The target was a bacterial NosL family protein.

Target sequence: MGRKTKFFSGLAAGAVLFFICASAQADEKKPVEVKKSDKCSVCGMFVAGYPNWISQIIFSDGTYAVFDGPKDMFRYYFNIAKYNPAKKQTDIVAIYVTEYYSAKPAEARKLYFVQGSDVNGPMGAEFIPIESQDKAKEFLKDHHGKKILKFDEIKKEDLR

Starting binder sequence: QEYFEFYDFDGNYIRVPGDDLEEILRAIEEAAEGLTPEQRRSFYGHMKFALEEFLERRRRRRQQ

A model of the two together, with the target as the first chain:
């Protein structure tokens, strides 16, 4: 008993496996609950005052960046090295924005963004994230939008 | 009494009587002191957004 217990290299191996599992768990992404102390990584304003505009990028190490709208999130996304030299786009495990109609976090890559509408965010003109193409078309009409874009259709040049 | 409320760049919560536009503008200008030009542009954009939302909510309530 005691001699085998001291040989519990299996305990050390079990601890290594536990750390590996903990690392894999840390890579799992879900929307973070934004703290009152969180600032937009681009404009430096506290984001808690703008709950309907919160956007976030979550990295594989469990750290995150937050924003007070999709436009600043895209500014960050297109130039991560400027804002965080230790990070790359390949470190991103999730991108969330606040969906316009539900006011809930939703995966940005699954949404439709209306550009050029009369609905402004805290940073002025915005990309309005909408859950479905049909709702985005209705919003486009109702709010005089210019076009509907998917995440990968938005370019750095669209951020003026 | 309704209040115009905002966070400044240091995280201070500011409350101003909502019926005094001059006092609101003065509070915004005071909170903008010491900001860089880029921070000031961002701050004023946020204040414009917050004030427009405040005035719209007040307009809706008075129509109820």
């Amino acid at each position: 008993m005691g001699r085998k217990t001291k040989f519990f290299s299996g305990l050390a191996a079990g601890a290594v496996l536990f750390f590996i599992c903990a690392s894999a768990q840390a890579d799992e992404k879900k929307p973070v609950e934004v703290k009152k102390s969180d600032k937009c990584s681009v404009c430096g304003m506290f984001v808690a005052g703008y709950p309907n505009w919160i956007s976030q990028i979550i990295f594989s190490d469990g750290t995150y960046a937050v924003f007070d709208g999709p436009k600043d999130m895209f500014r960050y996304y297109f130039n991560i090295a400027k804002y965080n030299p230790a990070k790359k786009q390949t470190d991103i495990v999730a991108i969330y924005v606040t969906e316009y109609y539900s006011a809930k976090p939703a995966e940005a890559r699954k949404l439709y963004f209306v550009q050029g509408s009369d609905v402004n965010g805290p940073m002025g003109a915005e990309f309005i994230p909408i859950e479905s193409q049909d709702k985005a078309k209705e919003f486009l009409k109702d709010h005089h939008g210019k076009k509907i874009l998917k995440f990968d259709e938005i370019k750095k040049e669209d951020l003026r | 009494q309704e209040y115009f409320e905002f966070y400044d760049f240091d995280g201070n919560y500011i409350r101003v009587p909502g019926d005094d536009l001059e006092e609101i503008l003065r509070a915004i200008e005071e909170a903008a002191e010491g900001l860089t030009p880029e921070q000031r542009r961002s701050f004023y954009g946020h204040m414009k957004f917050a004030l427009e939302e405040f005035l719209e909510r007040r307009r809706r309530r008075r129509q109820q």

Every structure and effect reported here rests on computational prediction, not on measurement.

## Design 1: F49I

Binder F49, on helix 2, lay against target Y50, W53, N120, G121 and P122. The F49I variant was predicted to lose affinity relative to the starting binder, which remained the baseline. It could not be placed reliably on the target, possibly because a short, branched side chain cannot span the surface that the ring covered.

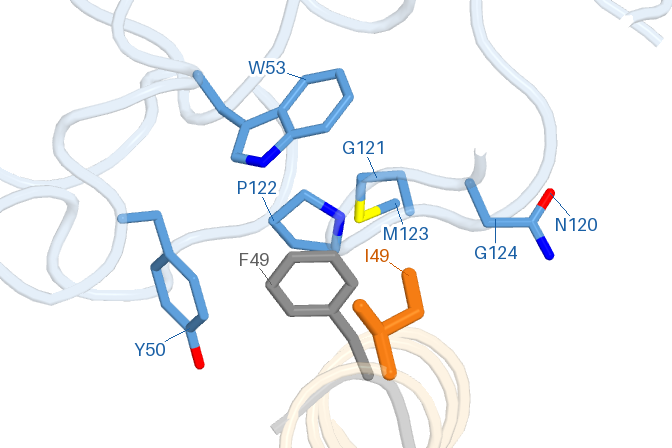
F49I laid onto the earlier pose, with the old side chain gray, the new one orange and target residues, including Y50, W53 and P122, blue. Only one of the repeated predictions is pictured each time, with dashes for its possible hydrogen bonds; some don't hold up in repeat predictions, and the text doesn't count them.

## Design 2: S42I

Binder S42, on helix 2, only grazed target C43 and M123. Scoring S42I suggested far better binding, and it became the baseline. I42 packed against target C43 and M45, whose sulfur-containing side chains probably suited a hydrophobic partner better than a small polar one. Elsewhere, binder Y7 gained contact with target A48, while binder H46 stopped packing against target D68 but kept its hydrogen bond to it.

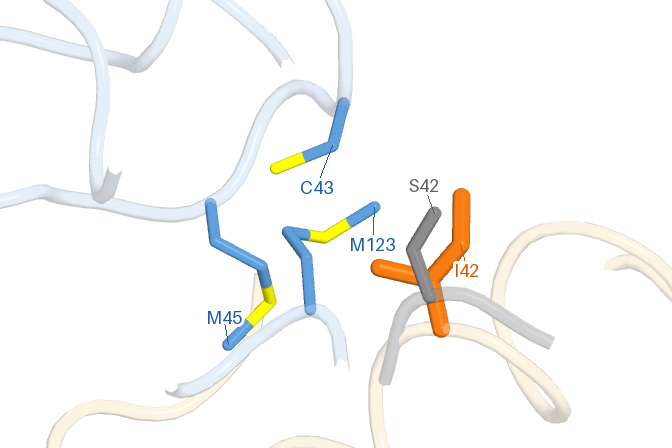
S42I beside target C43, M45 and M123.

## Design 3: H46Y

Binder H46, on helix 2, sat among target M45, Y50, P122 and M123 and hydrogen-bonded to D68. In the H46Y variant, the predicted interaction was greatly weakened. No dependable pose emerged, but the longer tyrosine was probably unable to reproduce histidine's bond to the aspartate.

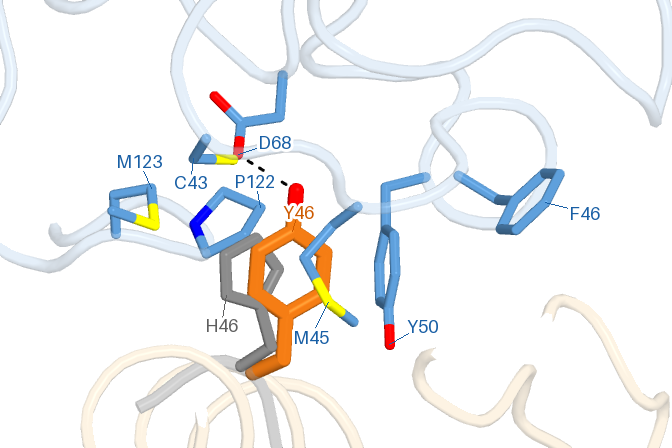
H46Y among target M45, Y50, D68, P122 and M123.

## Design 4: I42W

Binder I42 rested on target C43 and M45. I42W was likely a major setback for predicted binding, and the binder's position became uncertain. Tryptophan is also hydrophobic, so its bulk and rigid shape were the more plausible cause.

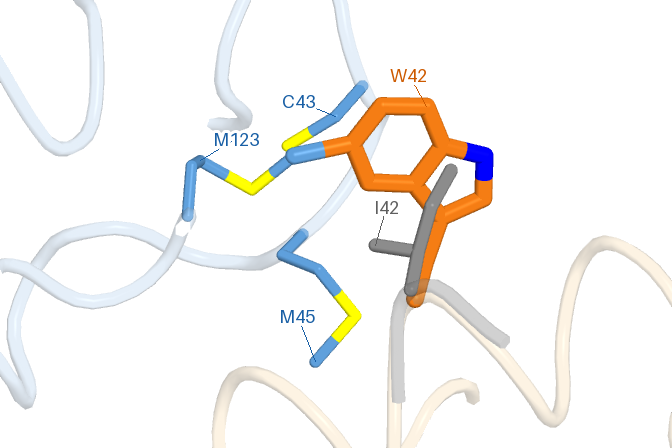
I42W next to target C43, M45 and M123.

## Design 5: Y7R

Binder Y7, on strand 1, covered target A48 and G49. The Y7R variant was predicted to lose a great deal of affinity and had no well-defined binding mode. Alanine and glycine offer a shallow, uncharged surface, which may suit a flat ring better than a flexible, charged chain.

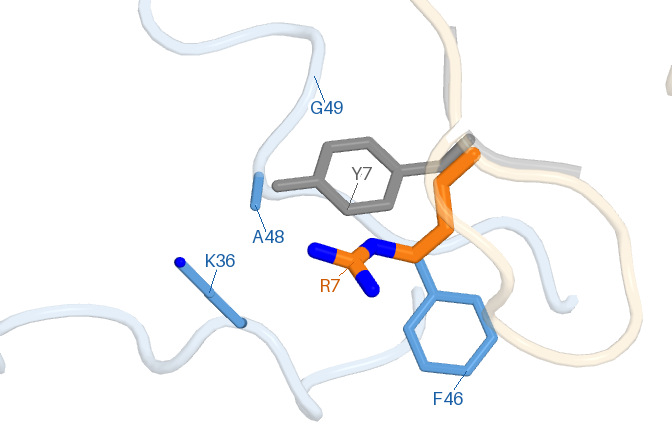
Y7R superimposed on the earlier pose, near target K36, F46, A48 and G49.

## Design 6: F43R

Binder F43, on helix 2, had target M45 as its packing partner. Scoring F43R suggested much poorer binding, with a complex too uncertain to read contacts from. Arginine presumably brought a charge into the nonpolar cluster around that methionine, where shedding water would be costly.

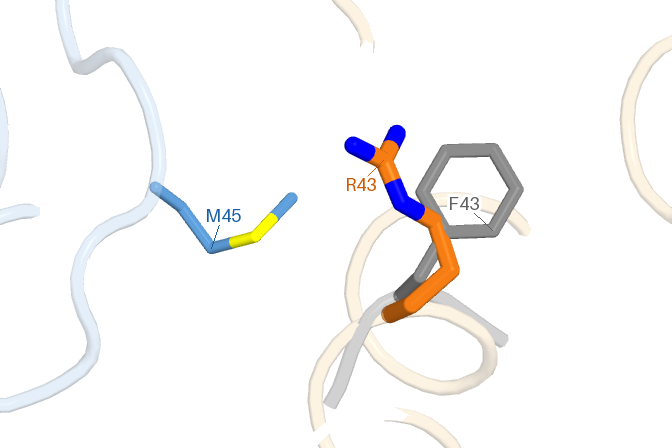
F43R alongside target M45.

## Design 7: F9I

Binder F9 reached from a loop onto target G44 and M45. In the F9I variant, the modelled interaction was sharply weakened, and no trustworthy pose remained. Hydrophobicity alone seemed insufficient, perhaps because a ring can lie against exposed glycine backbone in a way that isoleucine cannot.

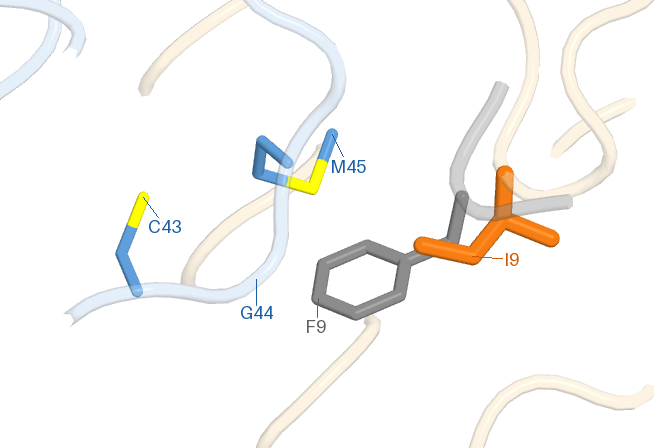
F9I with target C43, G44 and M45.

## Design 8: G11F

Binder G11, on strand 2, made only glancing contact with target F46. G11F was likely a severe setback for computed affinity. The binder was not placed with any certainty, so there was no evidence that the two rings could stack. The site may have lacked room for a large side chain.

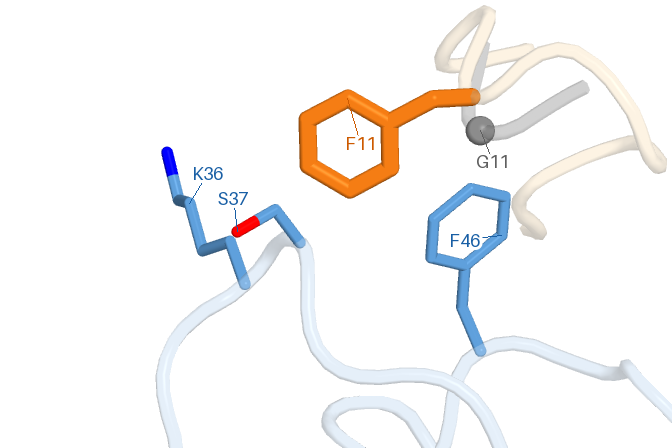
G11F near target K36, S37 and F46.

## Design 9: F49G

The ring of binder F49 bridged target Y50 and W53 and the loop from N120 to P122. The F49G variant was expected to lose affinity heavily, and its placement was unresolved. Removing the side chain probably gave up that packing, and glycine may also have loosened helix 2.

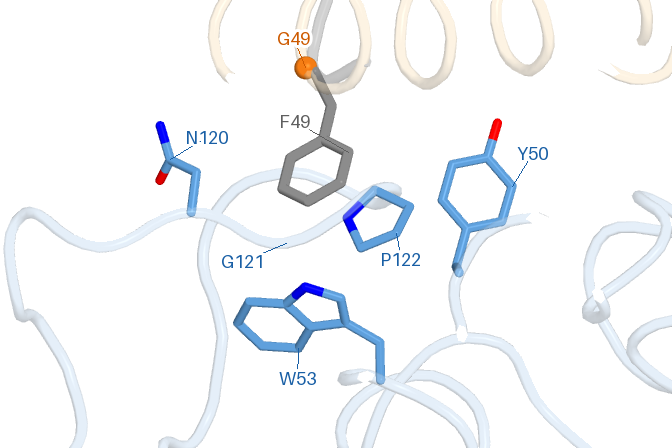
F49G overlaid on the earlier pose, with target Y50, W53 and N120 to P122.

## Design 10: H46E

Binder H46 combined a hydrogen bond to target D68 with packing against M45, Y50, P122 and M123. Scoring H46E suggested far poorer binding. No reliable geometry was obtained, though a glutamate here would plausibly repel D68 and sit badly among the largely nonpolar neighbours.

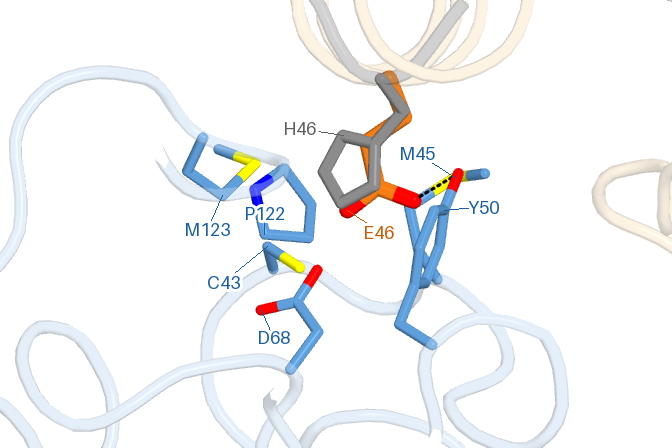
H46E amid target M45, Y50, D68, P122 and M123.

## Design 11: G11L

Binder G11 lay just within reach of target F46. In the G11L variant, the predicted interaction was much weakened and the pose was uncertain. Since leucine fared like phenylalanine, the position may need a very small residue, or a backbone conformation that glycine adopts most easily.

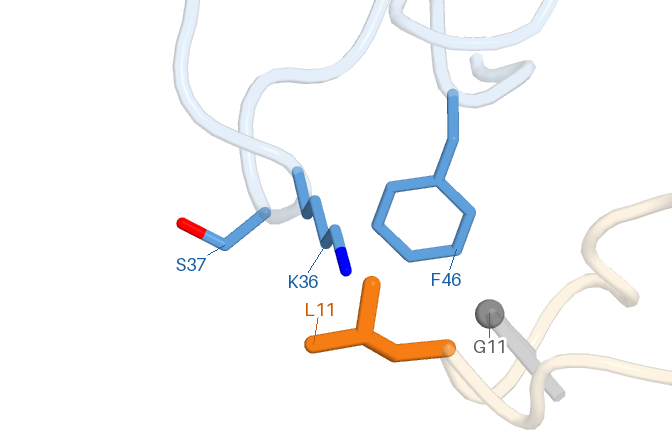
G11L close to target K36, S37 and F46.

## Design 12: E56R

Binder E56, on helix 2, had no consistent contact with the target. E56R was likely an improvement in predicted binding, and it joined S42I in the baseline. R56 had no consistent partner on the target either, so the contacts did not explain the gain. Reversing the charge might have acted through longer-range electrostatics or on the helix itself.

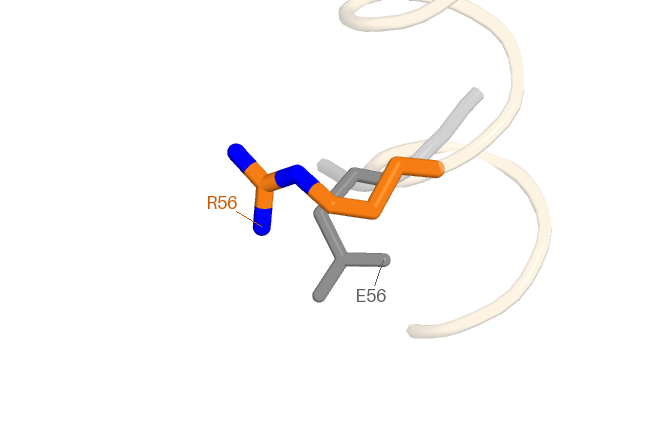
E56R, with no target residue near enough to be drawn.

## Design 13: D10Y

Binder D10, in the loop beside F9, brushed target F46. The D10Y variant was predicted to gain affinity, making S42I/E56R/D10Y the baseline. Y10 also touched F46 only lightly, which left the cause unclear. Removing a charge at the edge of a nonpolar patch was one possibility.

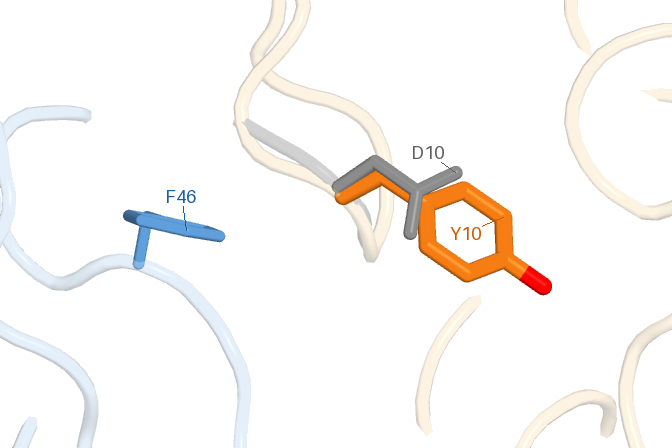
D10Y beside target F46.

## Design 14: F43L

Binder F43 leaned on target M45. Scoring F43L suggested much poorer binding than the new baseline. L43 scarcely reached M45, and binder Y7 lost its packing against target A48. Together with F43R, this implied a need for both the reach and the nonpolar character of phenylalanine.

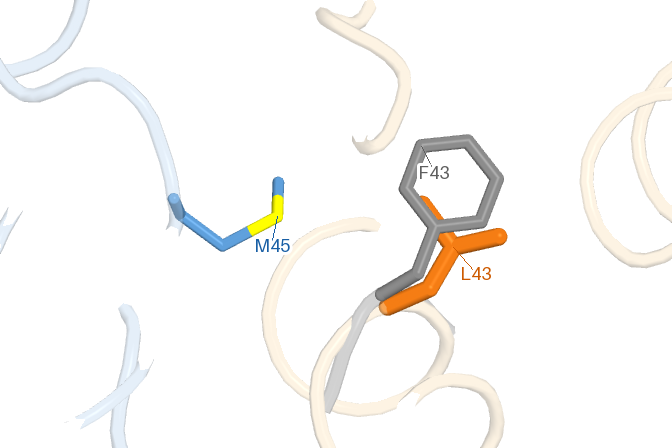
F43L next to target M45.

## Design 15: F49I

In this baseline, binder F49 still met target Y50, W53, N120, G121 and P122. In the F49I variant, the computed interaction was greatly weakened. I49 held on to G121 and P122 but lost Y50, W53 and N120, supporting the idea that isoleucine was too short to bridge the site. Binder Y7 also lost target A48, and new packing of binder I42 on target M123 and binder H46 on target D68 evidently did not compensate.

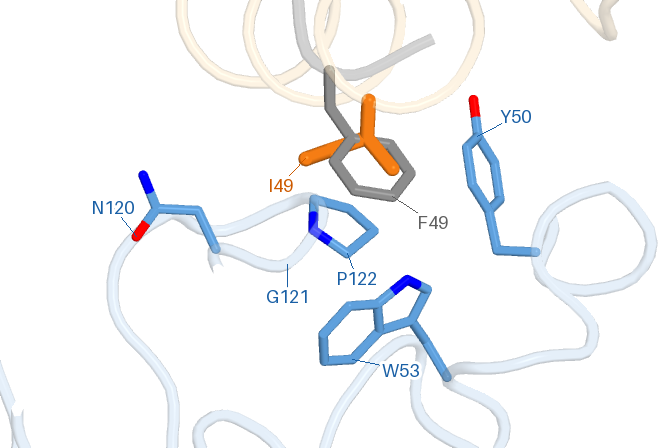
F49I with target Y50, W53, N120, G121 and P122.

## Design 16: F49Y

Binder F49 contacted target Y50, W53 and N120 to P122 through packing alone. F49Y was likely a wash for predicted affinity and was not carried forward. Y49 kept all those contacts and added a hydrogen bond to W53. The ring appeared to be what mattered, with the new bond perhaps only repaying the cost of taking the hydroxyl out of water.

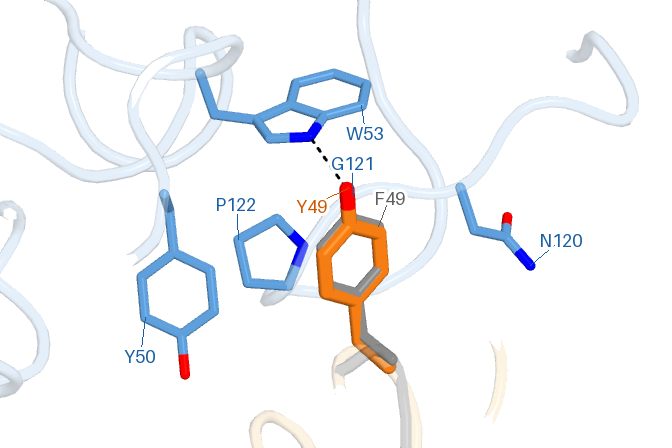
F49Y near target Y50, W53 and N120 to P122.

## Design 17: H46Y

Binder H46 still hydrogen-bonded to target D68, flanked by M45, Y50, P122 and M123. The H46Y variant of this baseline was predicted to suffer a large loss of affinity. Y46 packed against all of these residues, including D68, but the hydrogen bond was gone, as was the packing of binder Y7 on target A48. Filling the site was apparently no substitute for a well-placed polar group.

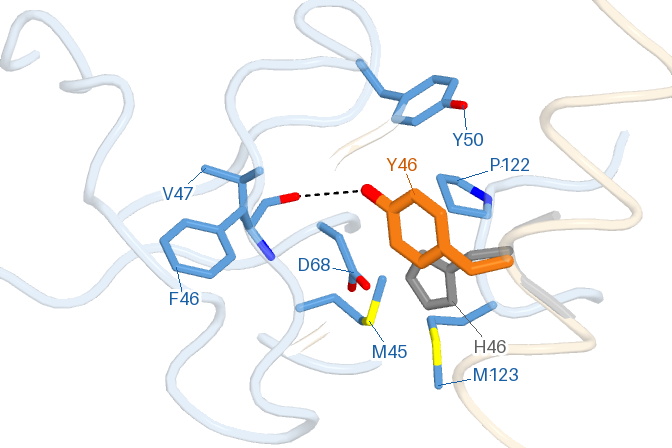
H46Y with target M45, Y50, D68, P122 and M123.

## Design 18: F49P

From helix 2, binder F49 extended toward target Y50, W53 and N120 to P122. Scoring F49P suggested far poorer binding, and no credible pose was found. Proline lacks both an aromatic ring and a backbone amide hydrogen, so it probably cost the packing and distorted the helix as well.

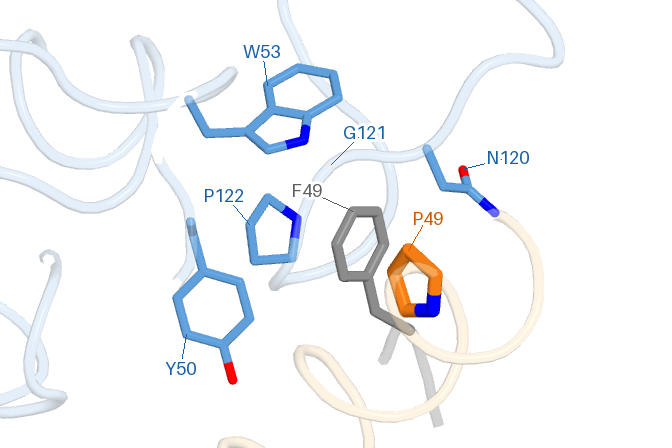
F49P alongside target Y50, W53, N120, G121 and P122.

## Design 19: I42M

In this baseline, binder I42 packed against target C43 alone. In the I42M variant, the predicted interaction was weakened, and isoleucine stayed. M42 kept C43 and also reached target M123, so lost contacts did not account for the result. The more flexible methionine may have paid more to be held in place.

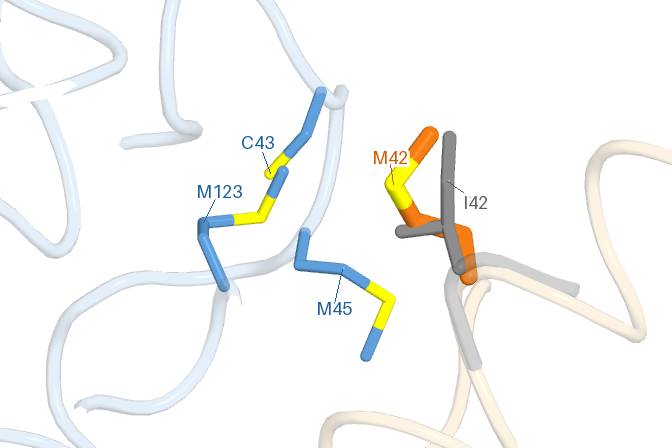
I42M near target C43, M45 and M123.

## The final design and what the target wants

The best design was D10Y/S42I/E56R, which had a confidently modelled interface and was predicted to bind far better than the starting binder.

Final binder sequence: QEYFEFYDFYGNYIRVPGDDLEEILRAIEEAAEGLTPEQRRIFYGHMKFALEEFLRRRRRRRQQ

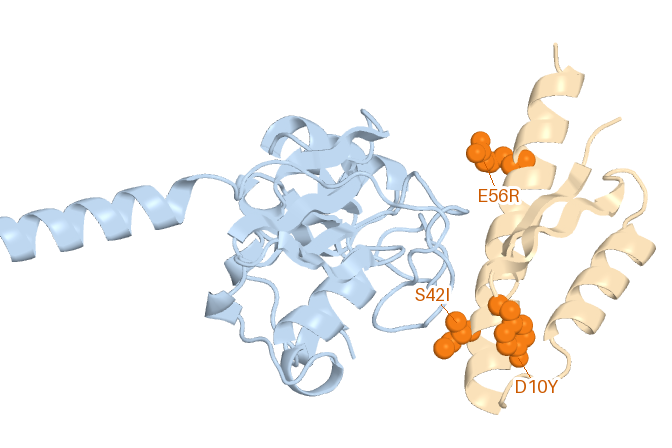
The whole final complex, with the target pale blue, the binder pale orange and the side chains changed by D10Y/S42I/E56R as orange spheres.

The predictions favored a mostly aromatic, nonpolar face against the target's loops, carried by binder positions 7, 9, 42, 43, 46 and 49. Phenylalanine was preferred at 9, over target G44 and M45, and at 43, against M45. Tyrosine suited 7, where it ended up covering target F46, A48 and G49. Position 49 needed a ring to bridge target Y50, W53 and N120 to P122, with phenylalanine and tyrosine about equal. Position 42, beside target C43, did best with isoleucine, a compact hydrophobic residue. The polar exception was histidine at 46, probably because of its hydrogen bond to target D68. Outside this core, the predictions favored tyrosine at 10 and arginine at 56, for reasons the contacts did not reveal.

The predictions argued against aliphatic replacements for the rings at 9, 43 and 49, arginine at 7 or 43, and glutamate or tyrosine at 46. They also disfavored glycine or proline at 49, serine, methionine or tryptophan at 42, and bulky residues in place of binder G11.